The target is 50S ribosomal protein L29 from Chloroflexota.

Target sequence: MVSIELNEEECMTLKYLLENCLADLRMEIIQTDSIDYKTMLKKRKAVLLKLQKSIMTTGEQTERIIE

Starting minibinder: NKEKKFTLTIDFEAGDGDPEEFLEALKEMVEAGKRALKKIKREIDELEEEEEDEDSEELKRLKEIAKAKIERAMKILKRVFKKILKALEKALAQ

All structures and binding effects described here were computed, not observed in experiments.

## Variant 1

The binder received L23K, A36R and A91Y. L23 and A36, in its first helix, had no steady target contact, and A91, in its second, only grazed target V2. Predicted binding improved, and this became the current lead. R36 reached target N20 and Y91 packed against V2, while K23 found no partner. The longer side chains probably extended the interface.

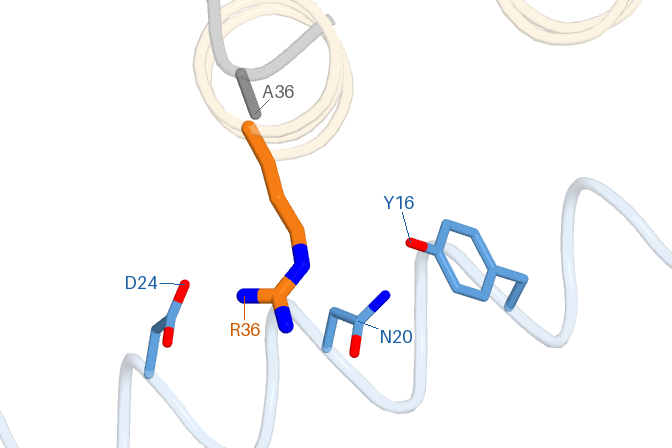
A36R near target Y16, N20 and D24, with the old side chain gray, the new one orange and target residues blue. Here and below, any dashes link polar atoms that lie close in one sampled model; the description keeps to bonds found in a majority of the models.

## Variant 2

Next came E28D, K83Y and I84H. Binder E28 lay against target R44, and both K83 and I84 against I4, with K83 also bonding to the E5 backbone and forming a salt bridge with E10. Predicted binding was reduced. D28 gained a salt bridge with R44, but Y83 and H84 touched only I4. Lost polar bonds, or a polar histidine against a hydrophobic residue, could be responsible.

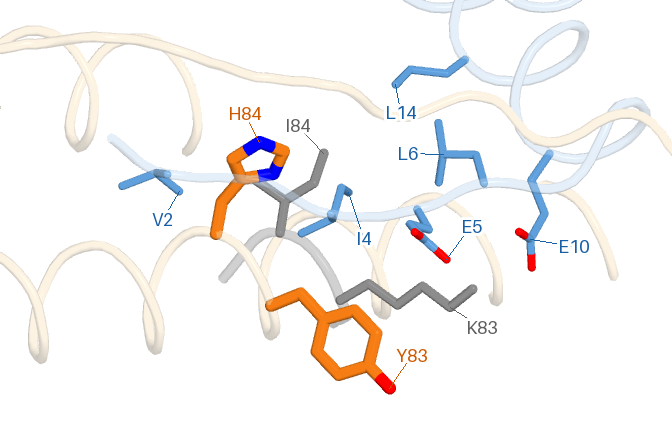
K83Y and I84H beside target I4, E5 and E10.

## Variant 3

G33I, L37M and L77F surrounded target L17, which binder G33 brushed, L37 did not reach and L77 packed against. They left predicted binding essentially unchanged and were dropped. I33 met target L17 and C21, F77 added L14, and M37 grazed L17. Binder M29 and A25 lost packing, however, so the extra bulk may simply have traded contacts.

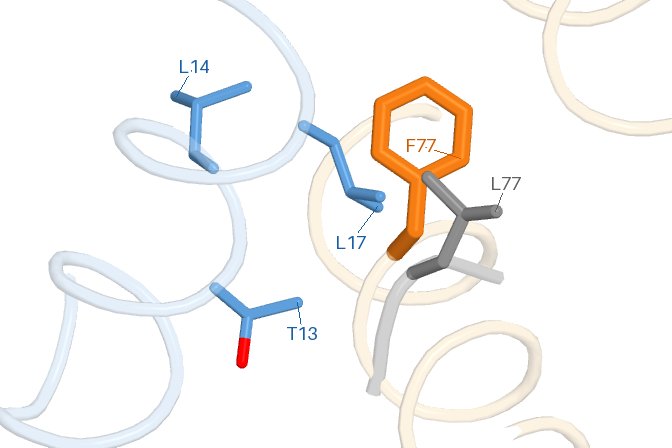
L77F with target T13, L14 and L17.

## Variant 4

This variant combined E21K, M29V and A73G. Binder E21 paired with target K43, M29 nestled among L17, L18, C21 and L48, and A73 skimmed T13. The result was reduced predicted binding. K21 faced a like charge in K43, V29 fell short of L18, and G73 lost contact. Repulsion, poorer filling and glycine's tendency to loosen helices are all plausible causes.

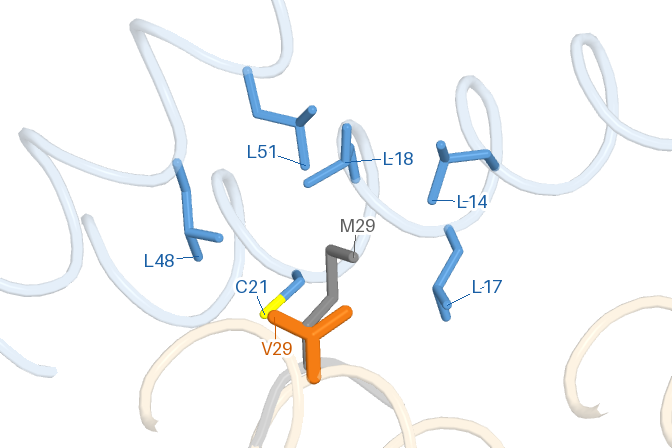
M29V among target L17, L18, C21 and L48.

## Variant 5

The swaps were I10V, D11N, E28N and K83R. At the end of the binder's strand, I10 shared backbone hydrogen bonds with target V2 and D11 rested on M1. E28 touched target R44, and K83 held I4, E5 and E10. Predicted binding stayed about the same, as did the lead. V10 kept the pairing, N28 stayed on R44 and R83 retained the polar bonds, which probably made the looser contact with M1 and I4 tolerable.

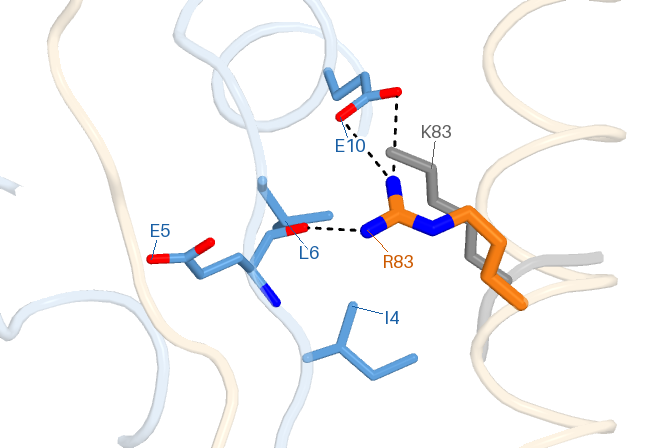
K83R beside target I4, E5 and E10.

## Variant 6

E21D and R72E altered the binder's salt bridges to target K43 and E9, while I40V lay outside the interface. There was no real change in predicted binding, and none was kept. D21 still paired with K43, but E72 put a like charge beside E9. That bridge may contribute little, or new packing on target I4, E5 and L14 may have compensated.

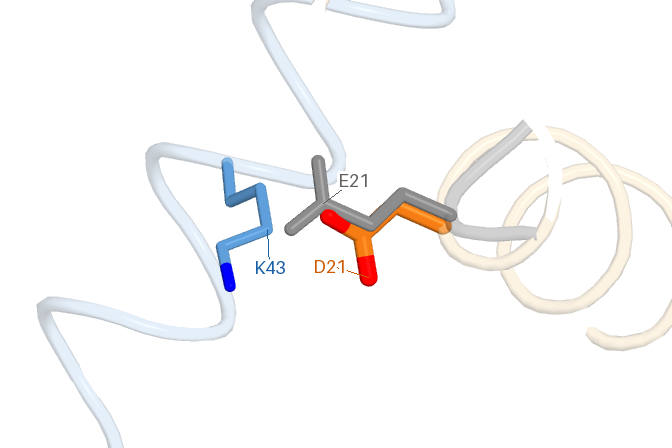
E21D facing target K43.

## Variant 7

K2L, K5I and L8I lay near the binder's N terminus. K2 had no steady partner, K5 brushed target E5 and L6, and L8 paired with the I4 backbone while touching L51, S54 and I55. With improved predicted binding, this became the current lead. L2 reached target E63, I5 packed on E5, and I8 kept the pairing while settling against L6 and I55. Isoleucine favors extended backbones and may have steadied the strand.

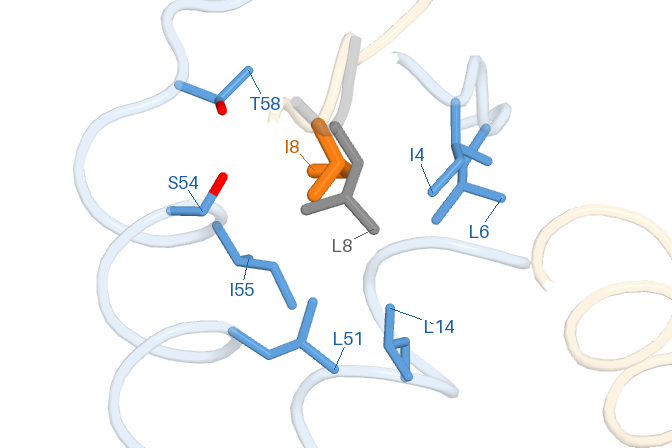
L8I among target I4, L6, L51 and I55.

## Variant 8

Here the swaps were L2N, T9N, A73V and L77S. Binder L2 touched target E63, T9 touched M1 and bonded to S54 through the backbone, A73 had no steady contact, and L77 lay on L17. Predicted binding improved, and all were carried forward. N9 added a hydrogen bond to target S3, and binder R36 formed a salt bridge with D24. These may have outweighed the packing given up by N2 and S77. V73 only grazed target T13.

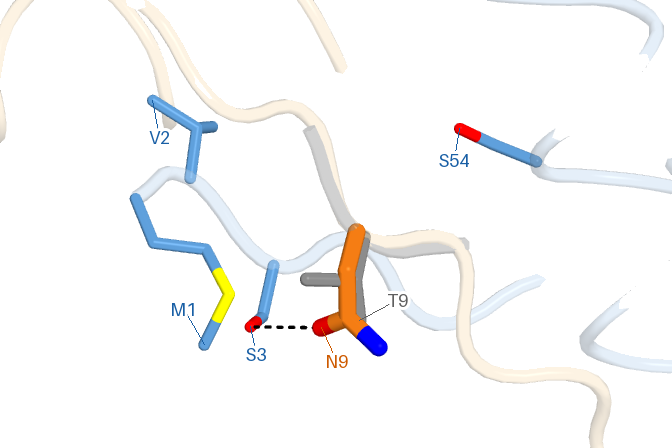
T9N beside target M1, S3 and S54.

## Variant 9

F22L, L37Q, I76L and K83N spanned both binder helices. F22 covered target V47 and L51, L37 touched Y16, I76 lay across E9, E10 and T13, and K83 bonded to E5 and E10. Predicted binding held level, so the lead stood. L22 kept its partners and Q37 hydrogen-bonded to Y16, but L76 left E10 and N83 barely reached it. K83's bonds thus seemed dispensable, at least in this combination.

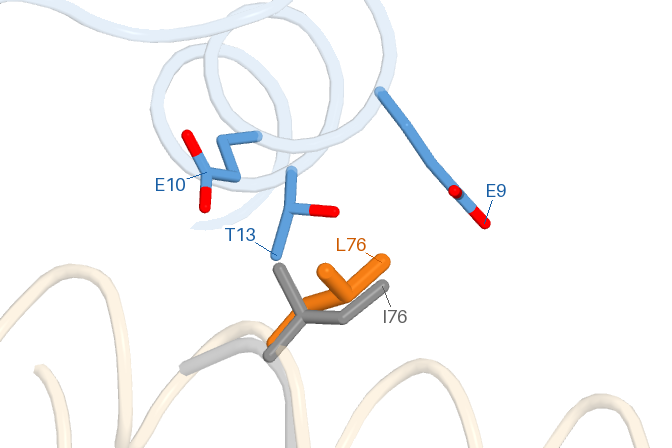
I76L against target E9, E10 and T13.

## Variant 10

This variant carried F6Y, D16H and E24K. Binder F6 paired with the target L6 backbone and packed on N7, E8, C11 and T58. D16 formed a salt bridge with target K50, and E24 skimmed R44. Predicted binding was much as before, and the swaps were set aside. Y6 sat like phenylalanine, exchanging T58 for G59, and K24 remained marginal. H16 touched K50 without the bridge, suggesting that it mattered little.

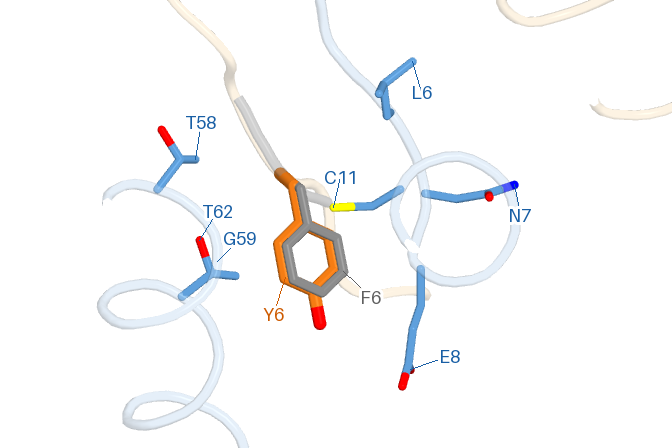
F6Y near target L6, N7, E8 and C11.

## Variant 11

I5A, K83R and I84L flanked the target's strand, where binder I5 touched E5, K83 bonded to E5 and E10, and I84 packed on I4. Together they reduced predicted binding. The new residues kept largely the same partners, although binder V80 lost target L6, so the contacts explain little. With K83R tolerated earlier, suspicion falls more on the two lost isoleucines.

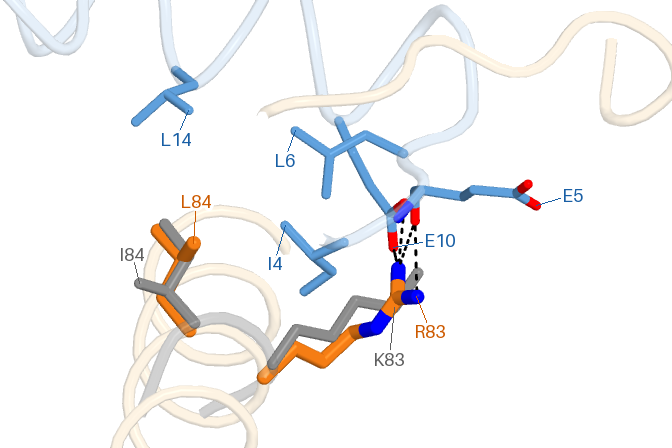
K83R and I84L beside target I4, E5 and E10.

## Variant 12

F6V, D16E and F22M replaced the binder's ring near target N7, E8, C11 and T58, its salt bridge to K50, and its ring on V47 and L51. Predicted binding did not appreciably change, and the lead was retained. V6 kept the backbone pairing but packed only on C11, E16 barely reached K50, and M22 held only V47. Neither ring appeared essential here, though binder I84 gained target L14 and may have compensated.

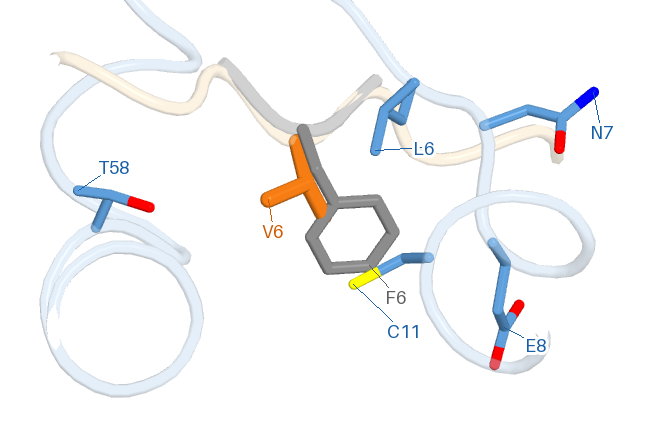
F6V near target L6 and C11.

## Variant 13

The next set was I5T, D16S, R36E and K83R. Binder I5 rested on target E5, D16 paired with K50, R36 engaged N20 and D24, and K83 bonded to E5 and E10. This also left predicted binding about unchanged and was not adopted. R83 kept its bonds, but T5 and E36 made only glancing contact and S16 none. The lost salt bridges were probably exposed and worth little, or were offset by binder M29 gaining target L14 and L48.

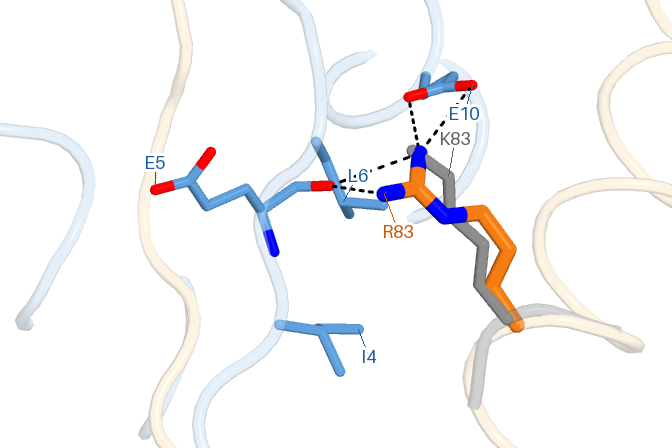
K83R near target E5 and E10.

## Variant 14

T7R, A25L, K83R and Y91I came together. Binder T7 made a backbone hydrogen bond to target T58, A25 sat against R44 and L48, K83 bonded to E5 and E10, and Y91 covered V2. Predicted binding was sharply reduced. Yet the main contacts survived, with R7 adding target E5, L25 adding V47 and I91 adding M1. The cause is unclear, though leucine may have crowded a site that suited alanine.

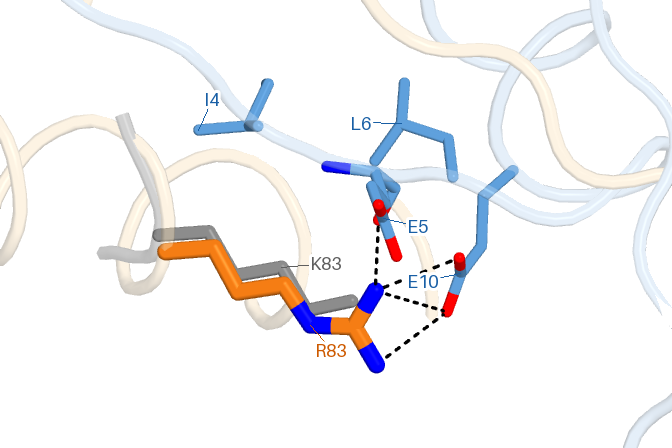
K83R with target I4, E5, L6 and E10.

## Variant 15

The binder took F6Y, N9L, G15R and F22N. F6 lay along target L6 to C11, N9 engaged M1, S3 and S54, G15 brushed K50, and F22 covered V47 and L51. A large reduction in predicted binding followed. Y6 sat as it had when tolerated before, and R15 barely touched K50. L9 lost the hydrogen bond to S3, while N22 lost L51 and placed an amide on hydrophobic V47. Those mismatches are likely causes, as is removing a flexible loop glycine.

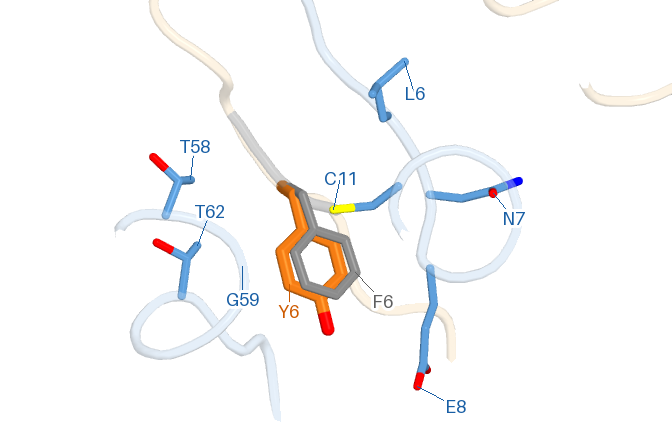
F6Y alongside target N7, E8, C11 and G59.

## Variant 16

N9S, G33I and V80A were tried next. Binder N9 hydrogen-bonded to target S3, G33 grazed L17, and V80 packed among L6, E10 and L14. Predicted binding came out reduced. S9 lost the S3 bond, and A80 touched only E10. I33 met L17 and C21, as in an earlier neutral variant, so the shortened side chains at 9 and 80 seem the likelier causes.

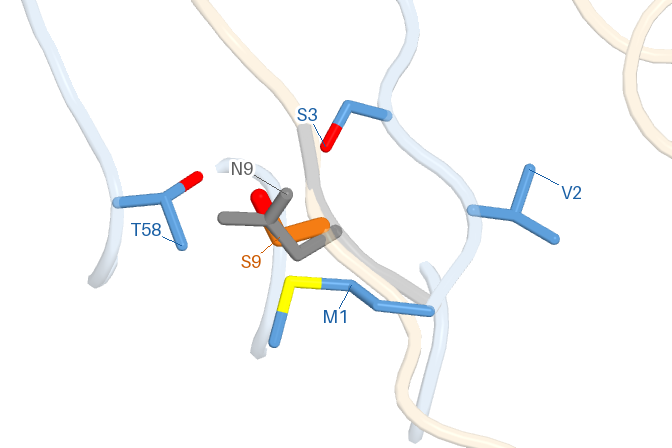
N9S near target M1, V2 and S3.

## Variant 17

This variant introduced F22M, E28A and A66R. Binder F22 lay on target V47 and L51, E28 lay on R44, and A66 had no steady partner. The combination improved predicted binding and became the current lead. M22 kept V47, A28 stayed against R44, and R66 hydrogen-bonded to the backbone of target E67. Since F22M had appeared in a neutral variant, the new bond to the tail or alanine's helix preference may explain the gain.

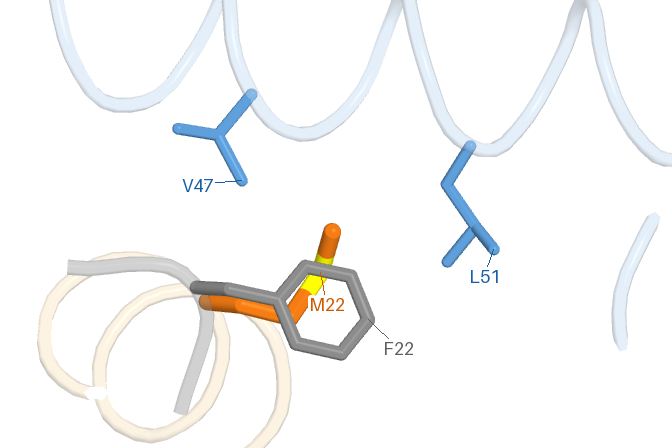
F22M beside target V47 and L51.

## Variant 18

The swaps were F6L, T7N, R72H and S77M. Binder F6 packed on target N7, E8 and C11, T7 now only skimmed the target's strand and T58, R72 paired with E9, and S77 grazed T13 and L17. Predicted binding was reduced. L6 exchanged N7 and E8 for T58, and H72 traded the salt bridge for a hydrogen bond. Binder N7 gained a backbone bond to T58, and M77 packed on L17. Positions 6, 72 and 77 had all tolerated changes earlier, leaving no clear cause.

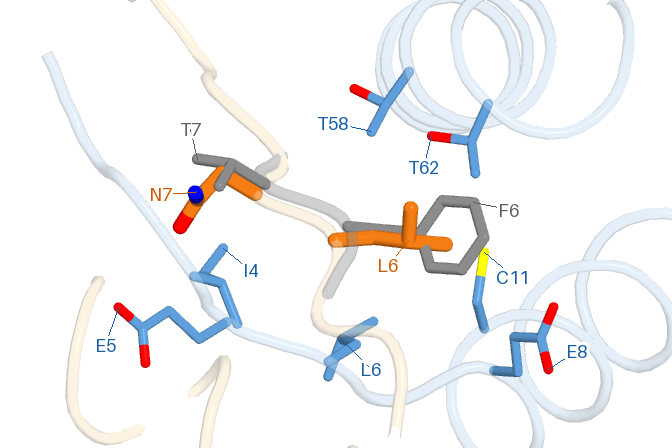
F6L and T7N near target L6, C11 and T58.

## Variant 19

F6V was joined by L26V and K69R. Binder F6 packed on target N7, E8 and C11, L26 brushed L48 and L51, and K69 rested on I65. Predicted binding was greatly reduced. V6 kept its backbone pairing but packed only on G59, V26 and R69 lost contact, and binder N9 lost its bond to target S54. F6V had been tolerated before, so the other swaps, or the combination, probably unsettled the fit.

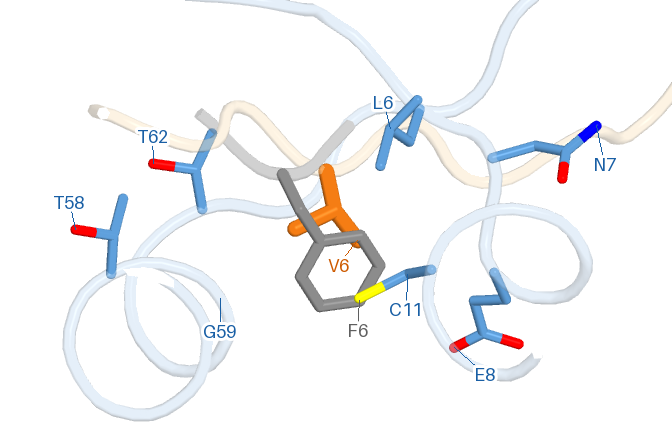
F6V with target L6, C11 and G59.

## What the target wants

Variant 17 was the best design, with a confidently modelled interface and greatly improved predicted binding over the start.

Final minibinder: NNEKIFTINIDFEAGDGDPEEMKEALKAMVEAGKRRLKKIKREIDELEEEEEDEDSEELKRLKEIRKAKIERVMKISKRVFKKILKALEKYLAQ

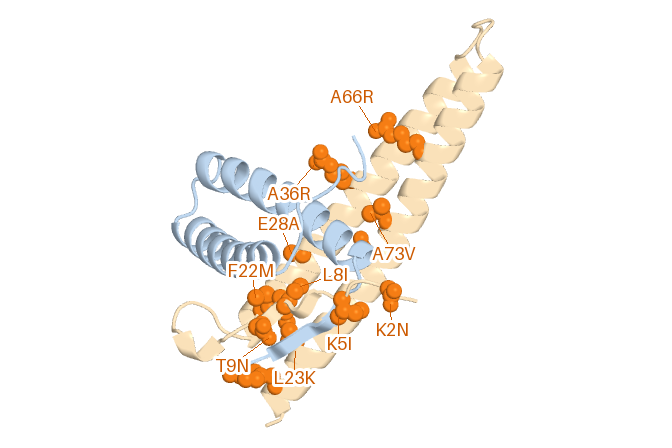
The final complex, with the target pale blue, the binder pale orange and side chains that differ from the start as orange spheres.

The predictions favor a binder strand whose positions 6, 8 and 10 pair with the backbone of target L6, I4 and V2. These suit hydrophobic side chains, with F6, I8 and I10 in the best design, while asparagine at 9 can hydrogen-bond to target S3.

On the binder's helices, they favor a hydrophobic residue at 22 against target V47, a small one at 25 against R44 and L48, and methionine at 29 among L17, L18 and C21. Binder V80, I84 and Y91 cover target L14, I4 and V2. Around the edge, R36 reaches target N20, K69 and R66 meet the tail, and R72, R79 and K83 complement E9 and E10, though several salt bridges proved expendable.

The predictions argue against a polar residue at binder 22 or 84, bulk at 25, shorter side chains at 26, 29 or 80, and a positive charge facing target K43. Because swaps always came in groups, each of these preferences remains an inference.